# Mutating a nanobody against a lipoyl-binding domain

The target is a lipoyl-binding domain-containing protein, or one domain of it, from an unclassified member of the Planctomycetota.

Target sequence: MPELGIEDQPIVVSLWLVEQGSRVAEGEPLLEVLAGPATVDLPAPADGVLIEKLVEEDDPLVVGQRLAVIESD

Starting nanobody: DVQLVESGGGLVQAGGSLRLSCAASGFTFSDAFMYWGRQAPGKGREWVSGITRRGIPFAYASSVKGRFTISRDNAKNTLYLQMNNLKPEDTALYYCVKLKSSGRHGRSFDDDFHYWGQGTQVTVSS

This is the structural model for those sequences.
Amino acid sequence: MPELGIEDQPIVVSLWLVEQGSRVAEGEPLLEVLAGPATVDLPAPADGVLIEKLVEEDDPLVVGQRLAVIESD
Amino acid sequence: DVQLVESGGGLVQAGGSLRLSCAASGFTFSDAFMYWGRQAPGKGREWVSGITRRGIPFAYASSVKGRFTISRDNAKNTLYLQMNNLKPEDTALYYCVKLKSSGRHGRSFDDDFHYWGQGTQVTVSS
């Protein structure tokens, strides 16, 4: 089966924008990731507290990767 | 104050190999994601590959995957591109590229958010 070039643009973690234990607001950027050379900010899905970071900077991400635990209000 | 100086380009026959280098200064090299880009005559700039801070390659363009290898040496502040099995369509000005620092407006692939070197010319003859 022939390969047709780069299959998926790999996504890597660039930078956490908030600290573990911090209060976050819905829509607040939490994590900067790179999709190739593009920088994408991933927002908080709800108001709450960032309980746990599940990925670290430089980590490659896969489809369905869980990134964080947020205790919502 | 960011400086990126590419070298190692030249004229090479199709099927040949070249290794490009980029000497970096004016920033903490080991804290930056780095990229190679290129621009063929009369065409726009295109991304070739990127590499994480600790040296994990990612985002190879489909046209170069399996032939080009990006690498870095953080102790020497140097980025590399090993180019094998070169083709005439690889003829381009090759650029070392640094992602701008934190605080970026990072929702798109925009040249305004990257520092680009002066480039080194690679010419592949058939």

The site spans strands bearing Val12, Ser14 and Leu34, a loop containing Gly36 and Pro37, and an acidic loop, Glu57 to Asp59. Numbering is sequential along each chain, not an antibody scheme. All structures and binding effects here are computed predictions, not laboratory measurements.

Each trial mutates the reference, the best nanobody so far, beginning with the starting design.

## 1. H114F

In the binder's CDR3, His114 hydrogen-bonds to the backbone of target Pro37. What does phenylalanine do here?

Predicted binding is essentially unchanged, and the reference stays. Phe114 rests against Pro37, so nonpolar contact may offset the lost bond. Binder Tyr60 also gains a backbone hydrogen bond to target Gln9.

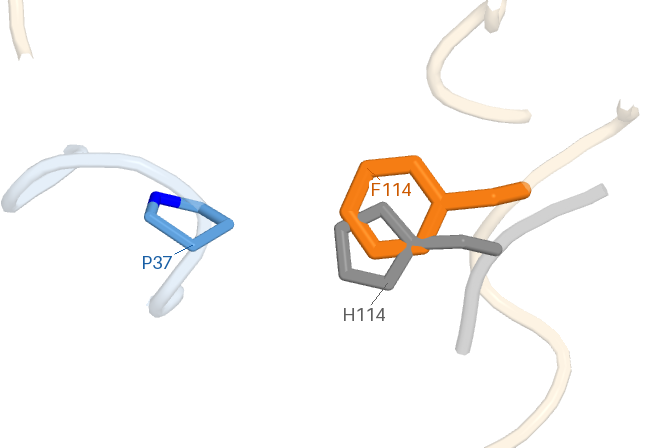
H114F near Pro37, with the old side chain gray, the new one orange and target residues blue. Only one of the repeated predictions is pictured each time, with dashes for its possible hydrogen bonds; the text counts only contacts that most of the models share.

## 2. R54Y/S102D/R107K

CDR2's Arg54 lies against target Asp58 and forms a salt bridge with Asp59. In CDR3, Ser102 and Arg107 graze the target's Leu15 and Thr39, respectively. How does this combination fare?

The modelled interaction gets weaker, and the mutations are dropped. No reliable pose emerges. Removing one positive charge and adding a negative one plausibly suits this acidic surface poorly.

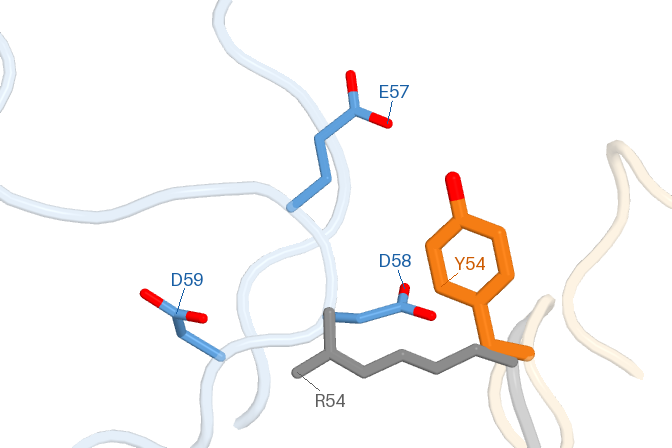
R54Y beside target Glu57, Asp58 and Asp59.

## 3. R107S

Binder Arg107 only brushes target Thr39. Does shortening it matter?

The prediction hardly moves, so the reference stands. Ser107 makes no lasting contact, suggesting that the arginine contributes little at this stage.

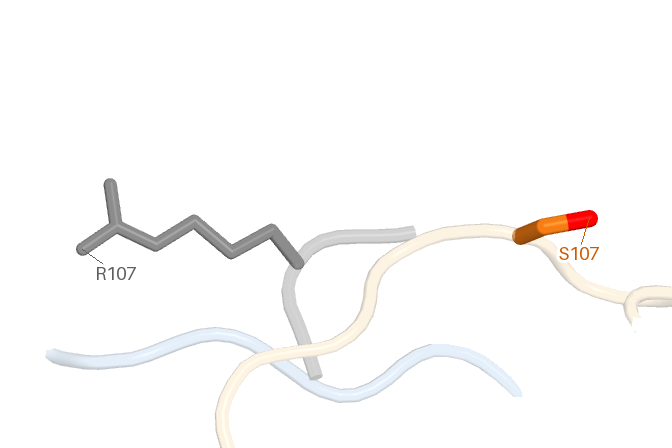
R107S, with the old binder overlaid on the new pose and no target residue close enough to draw.

## 4. R104G

CDR3's Arg104 also skims target Thr39. What happens without its side chain?

Predicted binding stays about level, and the mutation is not kept. Gly104 grazes the target's Leu17 and Asp41, while binder Ala59 settles against target Gln9. Apparently little is lost or gained.

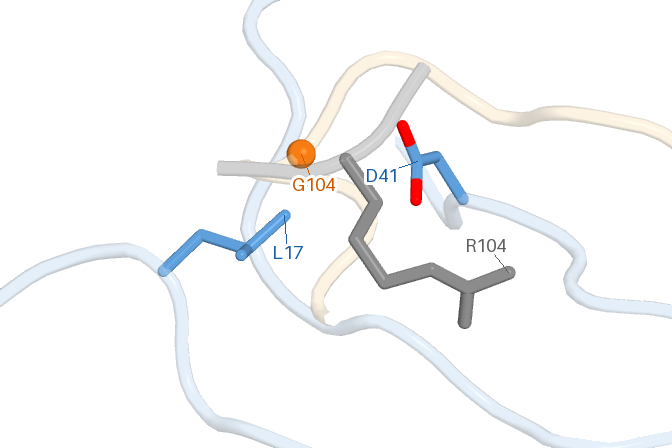
R104G near target Leu17 and Asp41, with the old binder overlaid on the new pose.

## 5. T52L/L99R/F109S

CDR2's Thr52 touches target Asp58, CDR3's Leu99 touches target Leu34, and binder Phe109 has no lasting contact. What follows from changing all three?

Predicted binding is reduced, leaving the reference in place. The model cannot position this binder with confidence. Arginine may be a poor partner for nonpolar Leu34, but any of the three could be responsible.

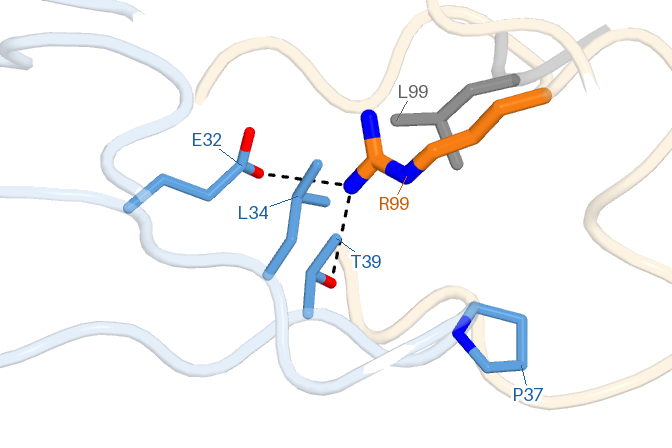
L99R among target Glu32, Leu34, Pro37 and Thr39.

## 6. Y35L/R54Q/R107S

CDR1's Tyr35 covers the target's Gly36 and Pro37 and hydrogen-bonds to the Gly36 backbone. Binder Arg54 pairs with target Asp59, and Arg107 brushes target Thr39. How do these substitutions play out?

The set is discarded because the modelled interaction gets weaker. The pose is uncertain. Since R107S alone is neutral, the likelier causes are the loss of Tyr35's hydroxyl and ring, Arg54's charge, or both.

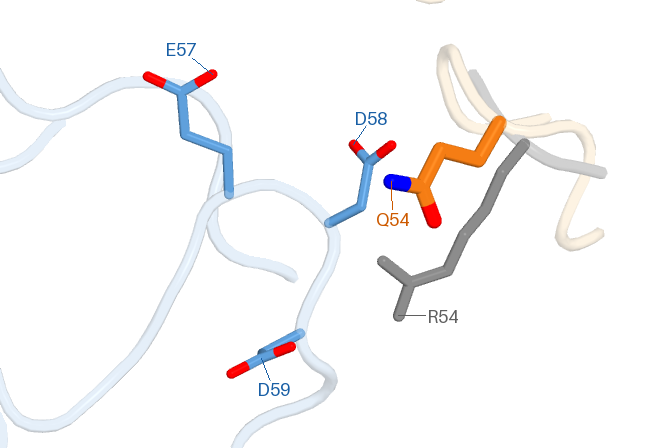
R54Q beside target Glu57, Asp58 and Asp59.

## 7. A59Y

CDR2's Ala59 makes only glancing contact with the target's Pro10 and Gly36. What does a large ring do here?

Predicted binding is improved, and this design becomes the reference. The pose shifts, Tyr59 lies against the target's Gly36 and Pro37, and binder Tyr60 gains a backbone hydrogen bond to target Gln9. A flat ring probably covers this glycine-proline loop better than a methyl group can.

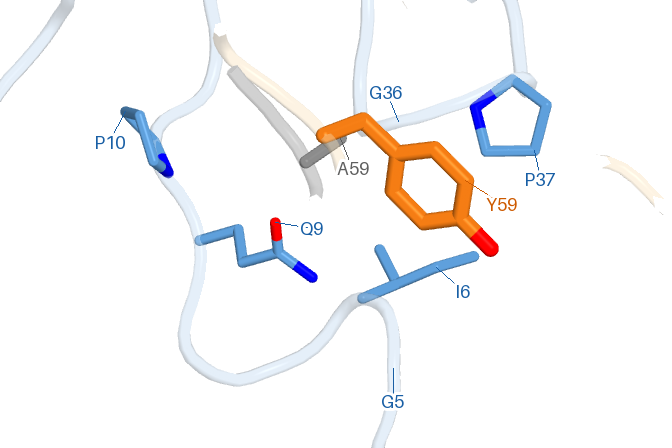
A59Y with target residues including Gln9, Pro10, Gly36 and Pro37.

## 8. F33Y/T52S/R53K

CDR1's Phe33 contacts the target's Val12, Ser14, Leu34 and Asp58, and binder Thr52 touches Val12 and Asp58. CDR2's Arg53 bonds to the target's Ser14 backbone and forms salt bridges with Glu57 and Asp58. What do three conservative mutations do?

They reduce predicted binding and are not kept. Tyr33 adds hydrogen bonds to the target's Val13 and Asp58, but Ser52 nearly loses contact, and Lys53 gives up the Ser14 bond and Asp58 salt bridge. Those losses may outweigh the additions, as lysine cannot bridge as many partners as arginine.

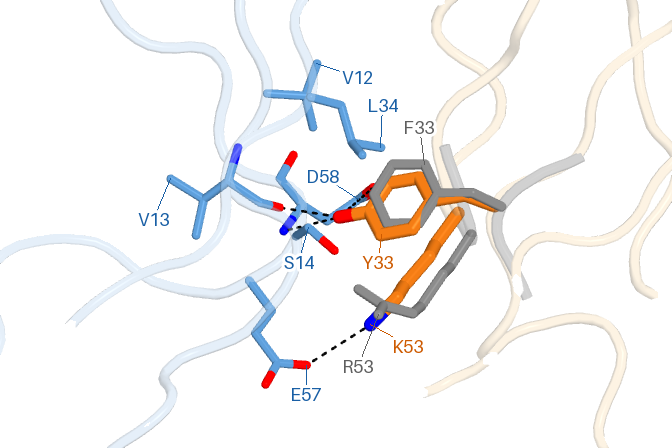
F33Y and R53K near target Val12, Val13, Ser14, Leu34, Glu57 and Asp58.

## 9. Y59V

Binder Tyr59 covers the target's Gly36 and Pro37. How does valine compare?

The modelled interaction gets weaker, so tyrosine stays. No dependable pose is found. Hydrophobicity alone seems insufficient, with the ring's reach and flat face probably mattering.

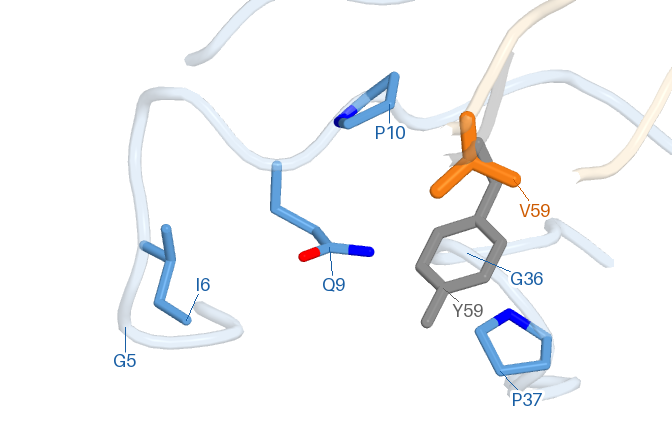
Y59V with target residues including Pro10, Gly36 and Pro37.

## 10. S102R

In the reference, CDR3's Ser102 has no persistent target contact. What does a long, positive side chain do?

Predicted binding is greatly improved, making this the new reference. Arg102 lies along the target's Leu15 and Leu17 and forms salt bridges with Glu32 and Asp41. Binder Arg107 now pairs with Glu32 too. Arginine seems to suit this mixed patch, offering a hydrocarbon stem to the leucines and a charged tip to the acids.

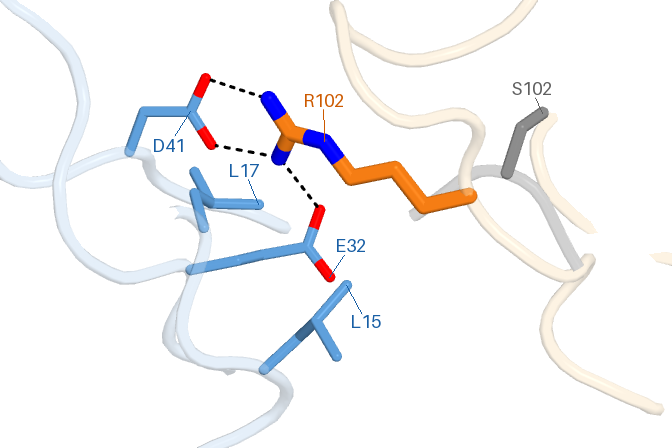
S102R with target Leu15, Leu17, Glu32 and Asp41.

## 11. S101H

Neighboring Ser101 in the binder also lacks a lasting contact. What about histidine here?

Predicted binding is reduced, and serine is retained. His101 finds no target partner, and binder Arg107 loses its salt bridge with target Glu32. The larger residue may disturb CDR3's shape.

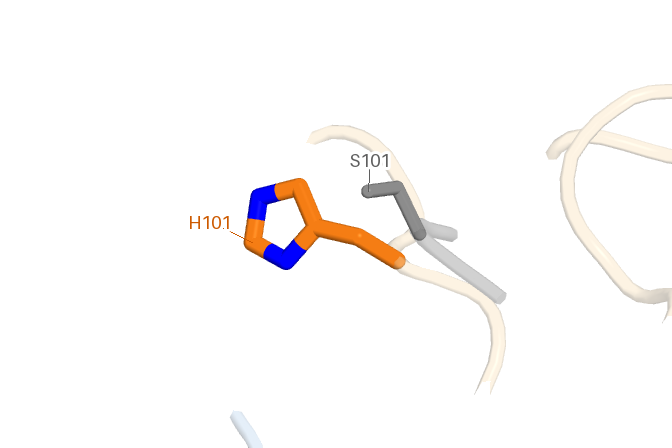
S101H, with no target residue close enough to draw.

## 12. F113W

CDR3's Phe113 lightly touches target Thr39. What does a larger aromatic do?

The modelled interaction gets weaker, and the reference holds. Trp113 makes no stable target contact. Elsewhere, binder Tyr35 loses its packing against target Gly36, Arg54 its bond to the Glu57 backbone, and Arg107 its Glu32 salt bridge. The effect appears indirect.

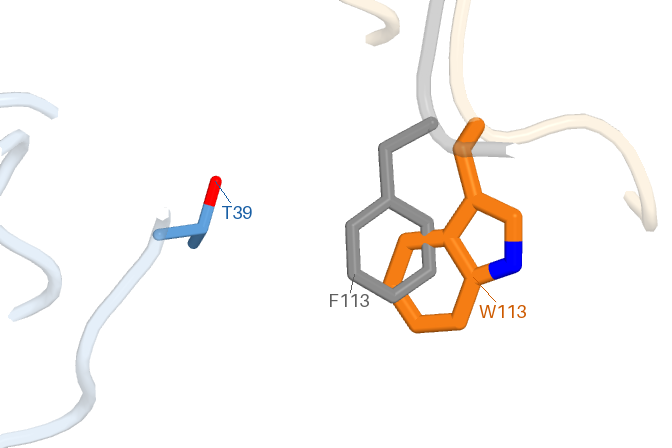
F113W near target Thr39.

## 13. R53Y/F58Y/Y59E

In CDR2, Arg53 grips the target's Ser14 and Asp58, Phe58 covers Val12, Leu34 and Gly36, and Tyr59 contacts Ile6, Gly36 and Pro37. How does this trio fare?

Predicted binding is sharply reduced, and none is carried forward. The pose shifts. Tyr53 bonds to target Glu57 but cannot form a salt bridge, Tyr58 bonds to the Gly36 backbone but leaves Leu34, and Glu59 touches only Pro10. Binder Tyr35 and Tyr60 also lose hydrogen bonds. Lost ring coverage and a more negative binder probably both contribute.

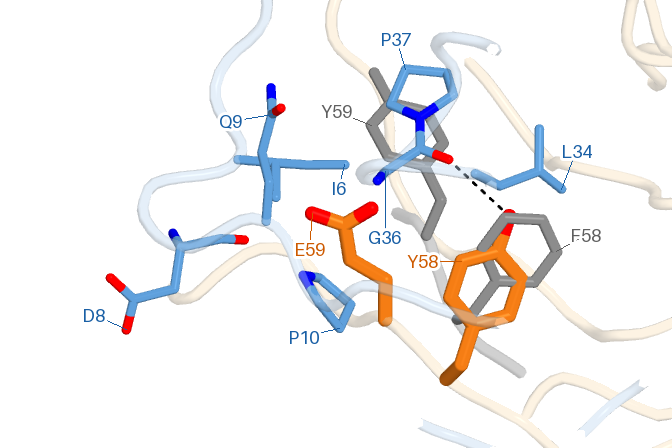
F58Y and Y59E with target residues including Pro10, Leu34, Gly36 and Pro37.

## 14. R54K/R107Y/F113Y

Binder Arg54 now bonds to the target's Glu57 backbone and forms a salt bridge with Asp58. Arg107 pairs with target Glu32, and Phe113 grazes target Thr39. What do these replacements bring?

The result is a weaker modelled interaction, so the reference remains. Lys54 still touches Asp58 but loses that salt bridge and the Glu57 bond, while neither tyrosine engages the target. Binder Arg53 also loses its backbone bond to Asp58. The missing charge pairs are a likely cause.

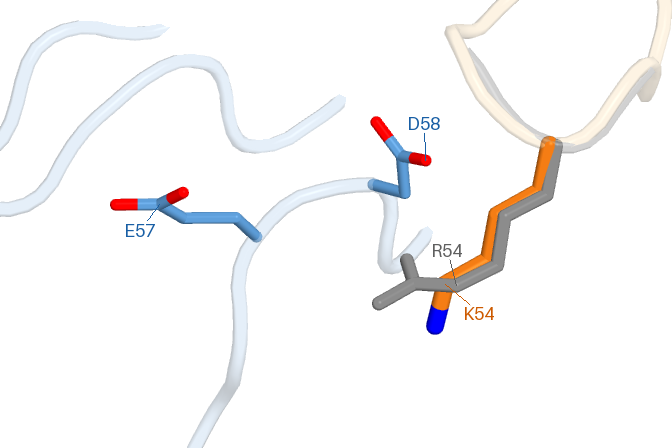
R54K beside target Glu57 and Asp58.

## 15. I56R/F113W/H114F

CDR2's Ile56 has no lasting contact, while CDR3's Phe113 and His114 skim the target's Thr39 and Pro37, respectively. What happens when these mutations come together?

The modelled interaction gets stronger, and all three enter the reference. Arg56 rests against target Pro60 and Phe114 against Pro37, while Trp113 has no steady partner. Binder Thr52 gains contact with target Val12 and a hydrogen bond to Asp58. Positive charge near the acidic loop may help, but no mutation can take sole credit: on earlier references, F113W alone is unfavorable and H114F neutral.

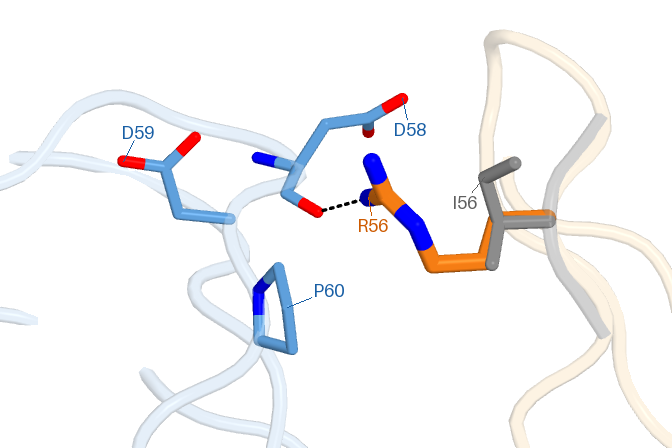
I56R near target Asp58, Asp59 and Pro60.

## 16. A32Y/L99R/S101H

CDR1's Ala32 and CDR3's Ser101 make no persistent contact, while binder Leu99 meets target Leu34. What is the effect of enlarging all three?

Predicted binding is much reduced, and the reference is kept. Arg99 still touches Leu34, bonds to the target's Ser14 and Thr39, and pairs with Glu32. Tyr32 and His101 find no partners. Binder Thr52 loses its Val12 contact and Asp58 bond, and Arg102 leaves target Leu15. Arg99 may crowd the interface, though S101H is already unfavorable alone.

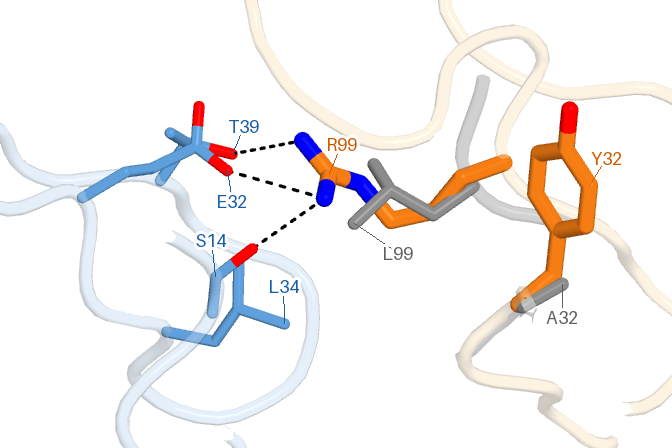
L99R and A32Y, with target Ser14, Glu32, Leu34 and Thr39.

## The resulting design

The best design comes from trial 15 and carries I56R/A59Y/S102R/F113W/H114F. Its predicted binding is far better than the start's, and its interface is modelled with confidence.

Final nanobody: DVQLVESGGGLVQAGGSLRLSCAASGFTFSDAFMYWGRQAPGKGREWVSGITRRGRPFYYASSVKGRFTISRDNAKNTLYLQMNNLKPEDTALYYCVKLKSRGRHGRSFDDDWFYWGQGTQVTVSS

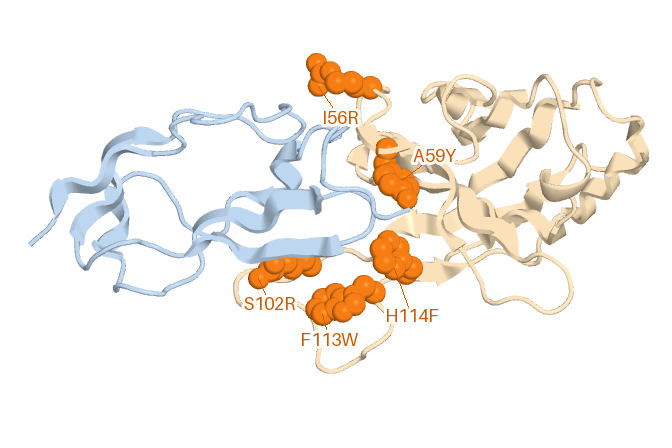
The whole final complex, with the target pale blue, the binder pale orange and side chains that differ from the start as orange spheres.

## What this target wants

The predictions favor a nonpolar center flanked by arginines. Binder Phe33, Phe58 and Leu99 cover the target's Leu34, with both rings also reaching Val12. The aromatic side chains of binder Tyr35, Trp47, Tyr59 and Phe114 surround the target's Gly36–Pro37 loop.

On one flank, binder Thr52, Arg53 and Arg54 hold target Asp58, with Arg56 against Pro60. On the other, binder Arg102 spans the target's Leu15, Leu17, Glu32 and Asp41, while Arg107 pairs with Glu32 and Arg104 with Glu19. Single mutations give the clearest support to tyrosine at 59 and arginine at 102.

The predictions disfavor valine at binder position 59 and histidine at 101. Less certainly, since these come only in combinations, they argue against replacing Arg53 or Arg54 even with lysine, putting arginine at 99, or adding acids at 59 or 102. Extra hydrogen bonds do not ensure a predicted gain when established contacts are lost.